Q: The target is a bacterial NADPH-dependent FMN reductase: MDIISLCGSLRRHSLNRMLLELAGECLPPQATMQVCDWRALPPLDADLLATGMPESVHQLRERIRRADAIVLATPEYNFSIPGMFKNALDWISRGDDQPFRHKPVALVSASPGPLGGARVQYELRKVLQCMEADVLARPEVFVGQAAQKFDSQGLCTDAATRSFVTAQMQALGRLVAQHRRLHDSAQIPGLHD

The starting binder is an antibody Fv: VH: QVQLVQSGAEVKKPGASVKVSCKASGYTFTHGYIEWVRQAPRQGLEWMGEIWVGFGDTRLNQKFKDRVTMTRDTSTSTVYMELSSLRSEDTAVYYCARDNPLVGMAYWGQGTLVTVSS VL: DIVMTQTPLSLSVTPGQPASISCRSSQSALLDPESEELYWYLHKPGQPPQLLIYEVSKRLSGVPDRFSGSGSGTDFTLKISRVEAEDVGVYYCMQDGPLTLTFGGGTKVEIK

Folding the sequences together gives this model.
């Protein structure tokens, strides 16, 4: 299972980057994860798009299209999606196809406060529904008071958080397997009709 | 306890390559970033790039993008920076630094002097 | 590209007197509503650089309280309330941006 991930924070010293590292430790067997960097994308602009899709956008769309699943880790800015992260999602949605269509997606979020980014995740579910993604319904992972759950080297020291992330990565793996079975059934002669 | 130990000084000719190693200990090697920073004689500090050690992903200063490669070996807890097509202007002390995700570059290697001369 | 301008380029201080170093960025350091990615380093001769201040004003553990950072947006200041002989070296501000980490040009601090 080939997973790619995006972190919604522009800063590299973030709770959500540490949470993404934890998700990478908690993958089911034979799963791999790579991080895709979106931070260099320009603001979405119809005049810019008219001159051709930037190569960086094309590459990001292709990586998403080819992945078996996506993990999004994001902070919450003003109860919502960080503006430049939303811009990246907007760019990904431009083109003849939707790379997120039917794509299994898991959402994680961390914050210093008690809600752990719960509000941003529901905003993301709305955006990903528009992009026709298959967002994992359960388990949800909201890491509240997250500064206390990672040590000075960024290692997660909270057993409950590690357990929830592990359960979510296993559920993501089952969703990918379910998608593969549906695809394989559609390839059976006579069944497709 | 966090310790970064770099390889020894090197003398190279223009056009050659150099590969500097940085062995880390005292923390979970696969967590966070290792940064590379250099200082040419009588110059300031210059960031060359970073590697996200657990994932292997890199972010490179555009000035060096075509000439620098950053890699790691998790079995030896070692990162590498290779700079190719060396010029006399690349004479510098090269540092690796552990990017602590809470505070930044708090732990530095001892530095590696690379001298590029004919 | 981000340009970090430090002033003064050098500073000669009588021991026990205060020192102030300015850092101006061509681009705002405010990348997260709750934090700014602005740092101060001291580079002493024969040693690797050492981190003093992170997130504009937070002292790294073990850094004496005579060091203080302040500022926001594009203008930042490092103050040393009473300069000691061990404070001699070159001070750098650094901004952690989305694409690059950029150091200022440095400010050399010497004792008169």
């Amino acid at each position: 299972m080939d997973i790619i991930s995006l972190c919604g924070s522009l800063r590299r010293h973030s709770l959500n980057r540490m949470l993404l590292e934890l998700a990478g430790e908690c993958l089911p067997p034979q799963a791999t994860m790579q991080v895709c960097d979106w931070r260099a994308l320009p603001p979405l602009d119809a005049d810019l798009l008219a001159t051709g899709m930037p190569e960086s956008v094309h590459q990001l769309r292709e990586r998403i299209r080819r992945a078996d699943a996506i993990v999004l880790a994001t902070p919450e800015y003003n109860f919502s999606i960080p503006g430049m992260f939303k811009n990246a999602l907007d760019w990904i949605s431009r083109g003849d196809d939707q790379p997120f269509r039917h794509k299994p997606v898991a959402l994680v979020s961390a914050s210093p406060g008690p809600l752990g980014g719960a509000r941003v995740q529901y905003e993301l579910r709305k955006v990903l529904q528009c992009m026709e993604a298959d967002v994992l319904a359960r388990p949800e992972v909201f890491v509240g008071q997250a500064a206390q759950k990672f040590d000075s080297q960024g290692l997660c020291t909270d057993a409950a958080t590690r357990s929830f992330v592990t359960a979510q990565m296993q559920a993501l793996g089952r969703l990918v397997a379910q998608h593969r079975r549906l695809h394989d059934s559609a390839q059976i002669p006579g069944l497709h009709d | 306890q966090v310790q970064l130990v770099q390889s020894g000084a090197e003398v190279k000719k223009p056009g050659a390559s150099v590969k500097v190693s940085c062995k880390a200990s005292g923390y979970t090697f696969t967590h966070g970033y290792i940064e590379w920073v250099r200082q040419a004689p009588r110059q300031g500090l210059e960031w060359m790039g970073e590697i996200w050690v657990g994932f292997g992903d890199t972010r490179l200063n555009q000035k060096f993008k075509d000439r620098v490669t950053m890699t790691r070996d998790t079995s030896t807890s070692t990162v590498y920076m290779e700079l190719s097509s060396l010029r006399s202007e690349d004479t510098a002390v090269y540092y690796c630094a552990r990017d602590n995700p809470l505070v930044g570059m708090a732990y530095w290697g001892q530095g590696t002097l690379v001298t590029v001369s004919s | 590209d981000i340009v970090m301008t430090q002033t003064p380029l050098s500073l000669s201080v009588t021991p026990g007197q205060p020192a102030s170093i300015s850092c101006r960025s061509s681009q705002s350091a405010l990348l997260d509503p709750e934090s700014e990615e602005l740092y101060w380093y001291l580079h002493k001769p024969g040693q690797p650089p050492q981190l003093l201040i992170y997130e504009v004003s937070k002292r790294l553990s073990g850094v004496p309280d005579r060091f203080s950072g302040s500022g926001s947006g594009t203008d930042f200041t490092l103050k040393i309330s009473r300069v000691e002989a061990e404070d001699v070296g070159v001070y750098y501000c650094m901004q952690d941006g989305p694409l690059t980490l950029t150091f200022g040009g440095g400010t050399k601090v010497e004792i008169k």

Where do they meet?

A: The site includes a basic loop bearing Arg11, Arg12 and His13, a helix around Glu21, a strand around Val35, and the loop from Phe150 to Leu155. Target residues have no prefix, while the antibody's carry H: or L: and are numbered sequentially along each chain. All structures and outcomes here are computed, not measured.

Q: What does L:D32V do?

A: The ranking is essentially unchanged, and the parent sequence stays. In CDR-L1, L:Asp32 forms a salt bridge with Arg11 and touches Tyr77. Valine only rests against Arg11, so that charge pair appears dispensable here.

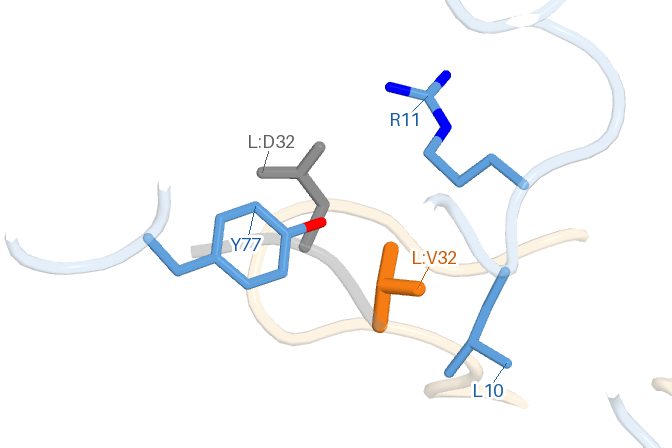
L:D32V beside Leu10, Arg11 and Tyr77, with the old side chain gray, the new one orange and target residues blue. Throughout, dashed lines are the polar contacts of just the one model drawn; the text follows the consensus of the predictions, so the two can differ.

Q: And H:F55T, in CDR-H2?

A: It is predicted to destabilize the complex severely. H:Phe55 lies against Glu21, Met33 and Val35, and with threonine no reliable binding arrangement emerges. A small polar side chain probably cannot cover this largely nonpolar patch.

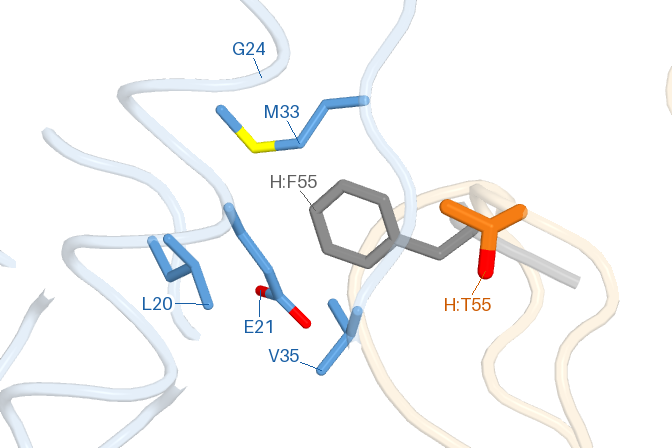
H:F55T laid onto the earlier pose, near Glu21, Met33 and Val35.

Q: How does H:H31P fare?

A: It ranks about level and is not kept. In CDR-H1, proline gives up histidine's hydrogen bond to Glu25 but sits against Gly154 and Leu155. Neighboring hydrogen bonds to Glu21 and Arg17 disappear while H:Asp57 gains a salt bridge to Arg17, so gains and losses may cancel.

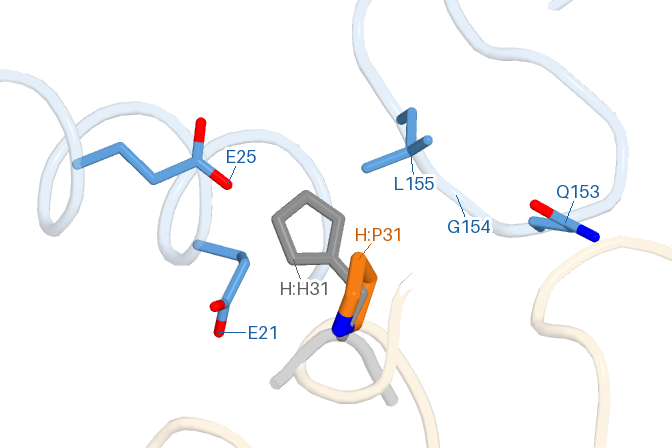
H:H31P with Glu25, Gly154 and Leu155.

Q: What about L:D96E, in CDR-L3?

A: This replacement is expected to enhance affinity and enters the parent sequence. Glutamate keeps aspartate's salt bridge to Arg12, adds a hydrogen bond to that residue's backbone and reaches Arg11. L:Leu31 also settles against Leu10 and Arg11. The extra reach seems to outweigh a lost salt bridge between L:Glu55 and Arg11.

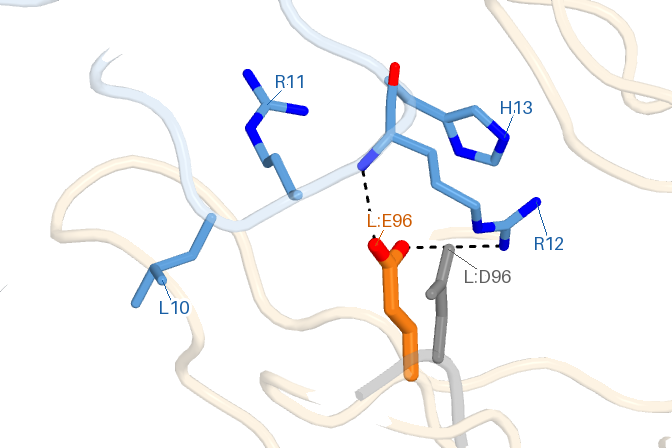
L:D96E beside Arg11 and Arg12.

Q: What happens with H:W52I?

A: The variant ranks far lower and cannot be placed on the target with confidence. H:Trp52 in CDR-H2 spans Arg17, Glu21 and Val35 and donates a hydrogen bond to Glu21. Isoleucine has neither the broad ring nor the donor, which likely explains the drop.

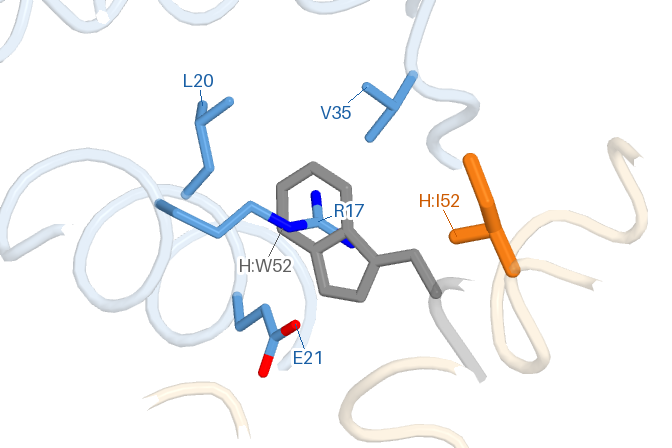
H:W52I among Arg17, Leu20, Glu21 and Val35.

Q: And H:N100Y/L:E55D together?

A: The modelled interface deteriorates. In CDR-H3, tyrosine retains asparagine's hydrogen bond to the Ser152 backbone and adds bonds to Ser152 and Gln153, but H:Arg98 loses a bond to Gln153 and H:Leu102 leaves Ser152. In CDR-L2, the shorter acid loses a faint contact with Arg11. Either replacement could be responsible.

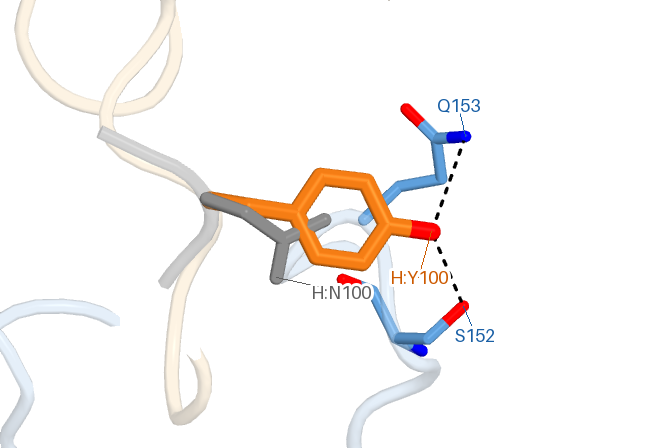
H:N100Y beside Ser152 and Gln153.

Q: What does L:L101Q change?

A: It is expected to reduce affinity. L:Leu101 in CDR-L3 leans on Arg12, whereas glutamine only grazes it, and L:Glu96 slips off Arg11. The leucine may provide a nonpolar wall that helps position this target loop.

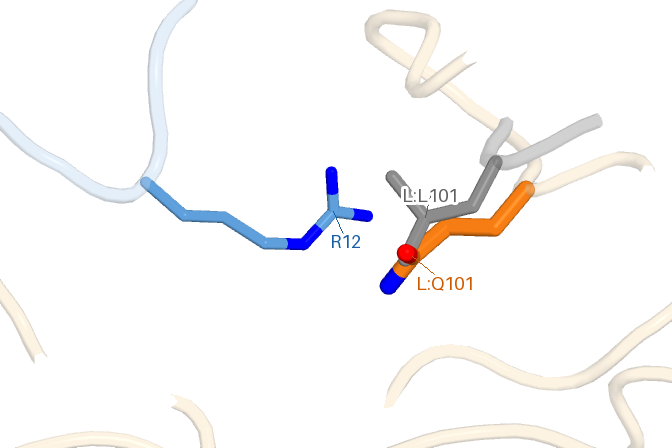
L:L101Q next to Arg12.

Q: What about reversing a charge with L:D32R?

A: That is predicted to destabilize the complex. The Arg11 salt bridge and Tyr77 contact vanish, and L:Leu31 and L:Glu96 also part from Arg11. Since neutral valine is tolerated in the starting design, repulsion or bulk is a likelier cause than the missing bridge alone.

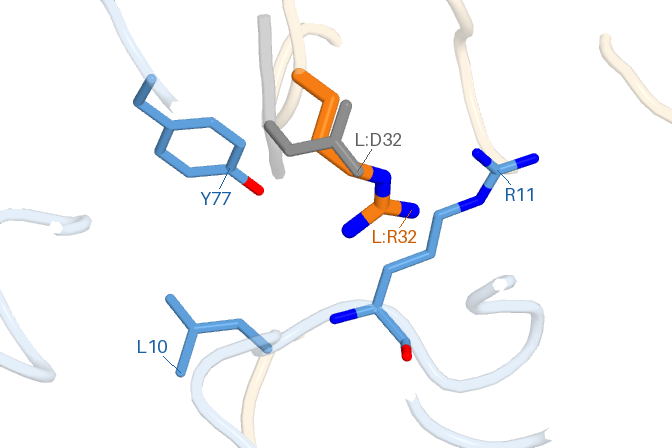
L:D32R with Leu10, Arg11 and Tyr77.

Q: And L:E37D, in the same loop?

A: It ranks lower. L:Glu37 lies along Arg11 and forms a salt bridge with it, while aspartate scarcely reaches it. The same charge on a shorter side chain apparently falls short.

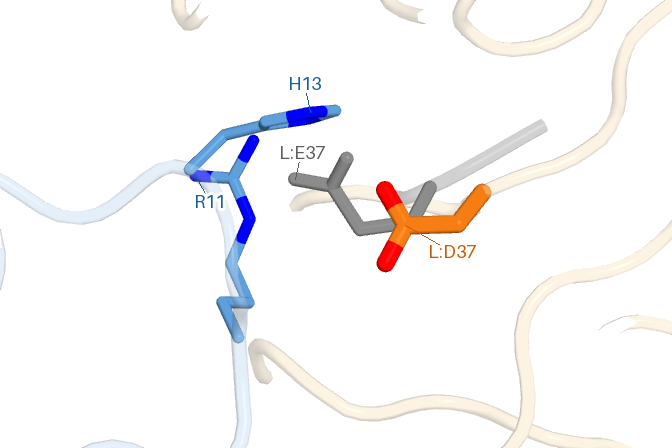
L:E37D near Arg11 and His13.

Q: How does H:G32K come out?

A: The modelled interface deteriorates sharply. This CDR-H1 glycine hydrogen-bonds to Glu21 through its backbone. Lysine makes a salt bridge there instead, but the antibody shifts, taking H:His31 off Glu25 and Leu155 and breaking the bond from H:Tyr33 to Arg17. There is probably no room for a long side chain.

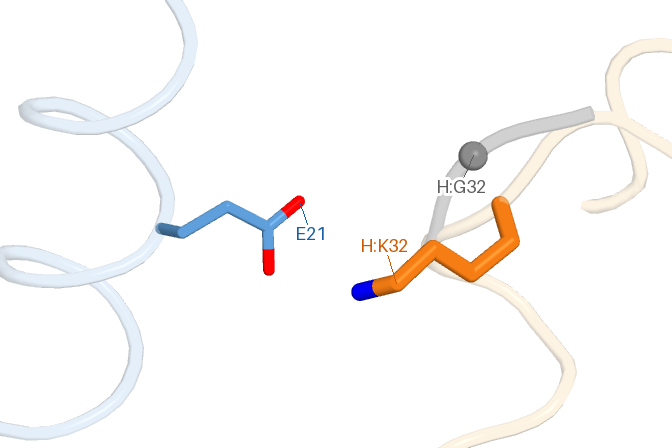
H:G32K beside Glu21, with the old binder laid onto the new pose.

Q: What does L:L31Y do?

A: Affinity is expected to fall. In CDR-L1, tyrosine stays against Leu10 and bonds to its backbone, but loses leucine's contact with Arg11, as does L:Glu96. Enclosing Arg11 may matter more than the added hydrogen bond.

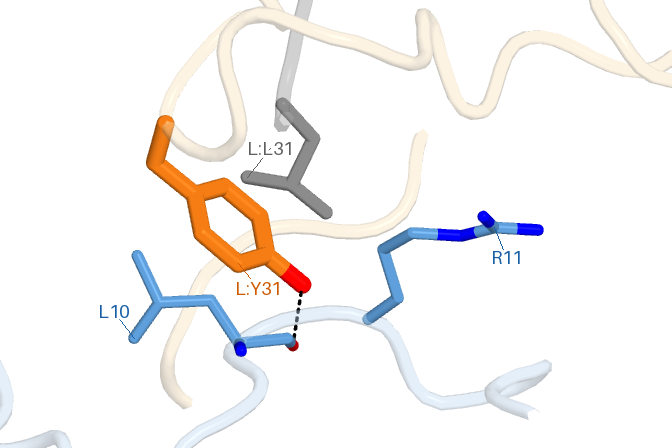
L:L31Y with Leu10 and Arg11.

Q: And H:E50Y/L:L31G?

A: The pair ranks lower. In CDR-H2, tyrosine still touches Arg12 but trades the salt bridge for a hydrogen bond to Arg39. Glycine gives up leucine's contacts with Leu10 and Arg11, and L:Asp32 loses its bridge to Arg11. The two effects cannot be separated.

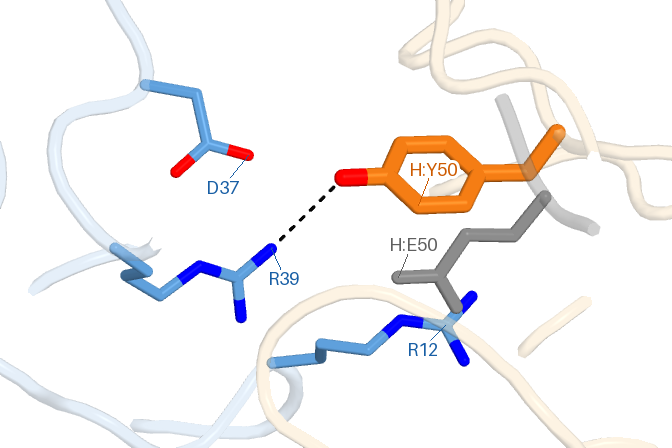
H:E50Y near Arg12, Asp37 and Arg39.

Q: What about H:L102Y, in CDR-H3?

A: It is predicted to stabilize the complex and joins L:D96E in the parent sequence. Leucine touches only Ser152, whereas tyrosine also lies against Met18 and hydrogen-bonds to the Phe150 backbone. A ring with a polar tip seems to suit a nonpolar surface bordered by exposed backbone.

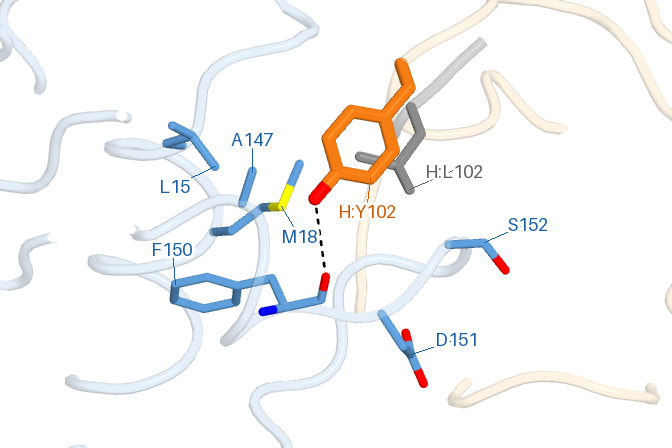
H:L102Y among Met18, Phe150 and Ser152.

Q: How does H:G54A/L:S35T fare?

A: The modelled interface improves, and both are carried forward. In CDR-L1, threonine rests against Arg11, which serine only skims. In CDR-H2, alanine brushes Glu21, where glycine has no lasting contact. Elsewhere, H:Asn100 gains hydrogen bonds to His13 and Ser152, while H:Glu50 loses its Arg12 bridge. The added methyl groups may tighten the fit, but neither can be credited alone.

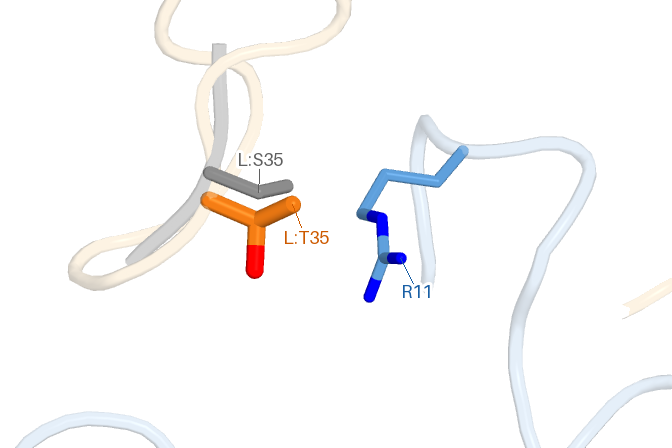
L:S35T beside Arg11.

Q: And H:W52Q/H:N100T?

A: This variant is expected to reduce affinity. Glutamine hydrogen-bonds to Arg17 and Glu21 but lacks tryptophan's broad contact with them, Leu20 and Val35. Threonine keeps the backbone bond to His13 and drops the one to Ser152. Losing the ring is a plausible cost, as with isoleucine, though it is not isolated here.

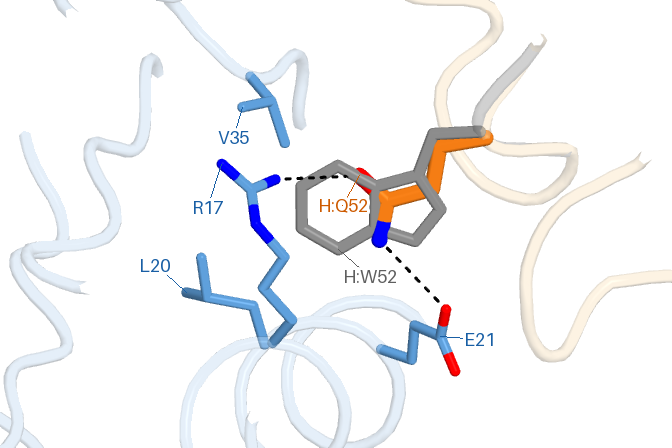
H:W52Q among Arg17, Leu20, Glu21 and Val35.

Q: Which design ranks highest overall?

A: The one carrying H:G54A/H:L102Y/L:S35T/L:D96E, which ranks far above the start and has a confidently predicted interface: VH: QVQLVQSGAEVKKPGASVKVSCKASGYTFTHGYIEWVRQAPRQGLEWMGEIWVAFGDTRLNQKFKDRVTMTRDTSTSTVYMELSSLRSEDTAVYYCARDNPYVGMAYWGQGTLVTVSS VL: DIVMTQTPLSLSVTPGQPASISCRSSQSALLDPETEELYWYLHKPGQPPQLLIYEVSKRLSGVPDRFSGSGSGTDFTLKISRVEAEDVGVYYCMQEGPLTLTFGGGTKVEIK

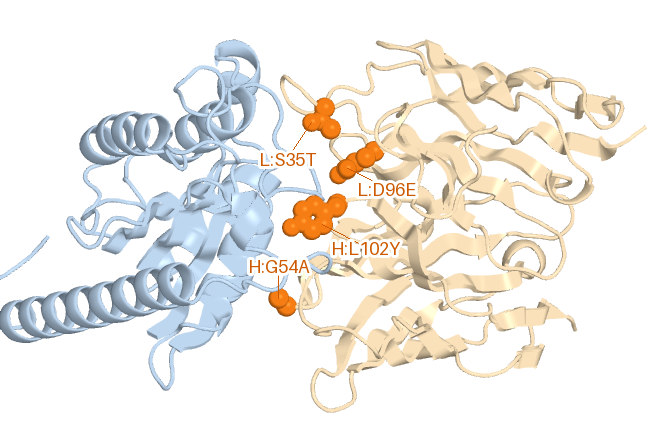
The final complex, with the target pale blue, the binder pale orange and the replaced side chains as orange spheres.

Q: What does this target want from a binder?

A: The predictions favor acids long enough to reach Arg11 and Arg12, notably L:Glu37 and L:Glu96, flanked by nonpolar L:Leu31 and L:Leu101. They also favor aromatic rings: H:Trp52 and H:Phe55 across the helix and strand, and H:Tyr102 between Met18 and the Phe150 loop. Small H:Ala54 and L:Thr35 are supported only as a pair.

They disfavor shrinking those rings, shortening those acids, putting arginine in place of L:Asp32, or crowding H:Gly32 with a long side chain. A new hydrogen bond or salt bridge is no guarantee of a predicted gain when neighboring contacts are lost to make it.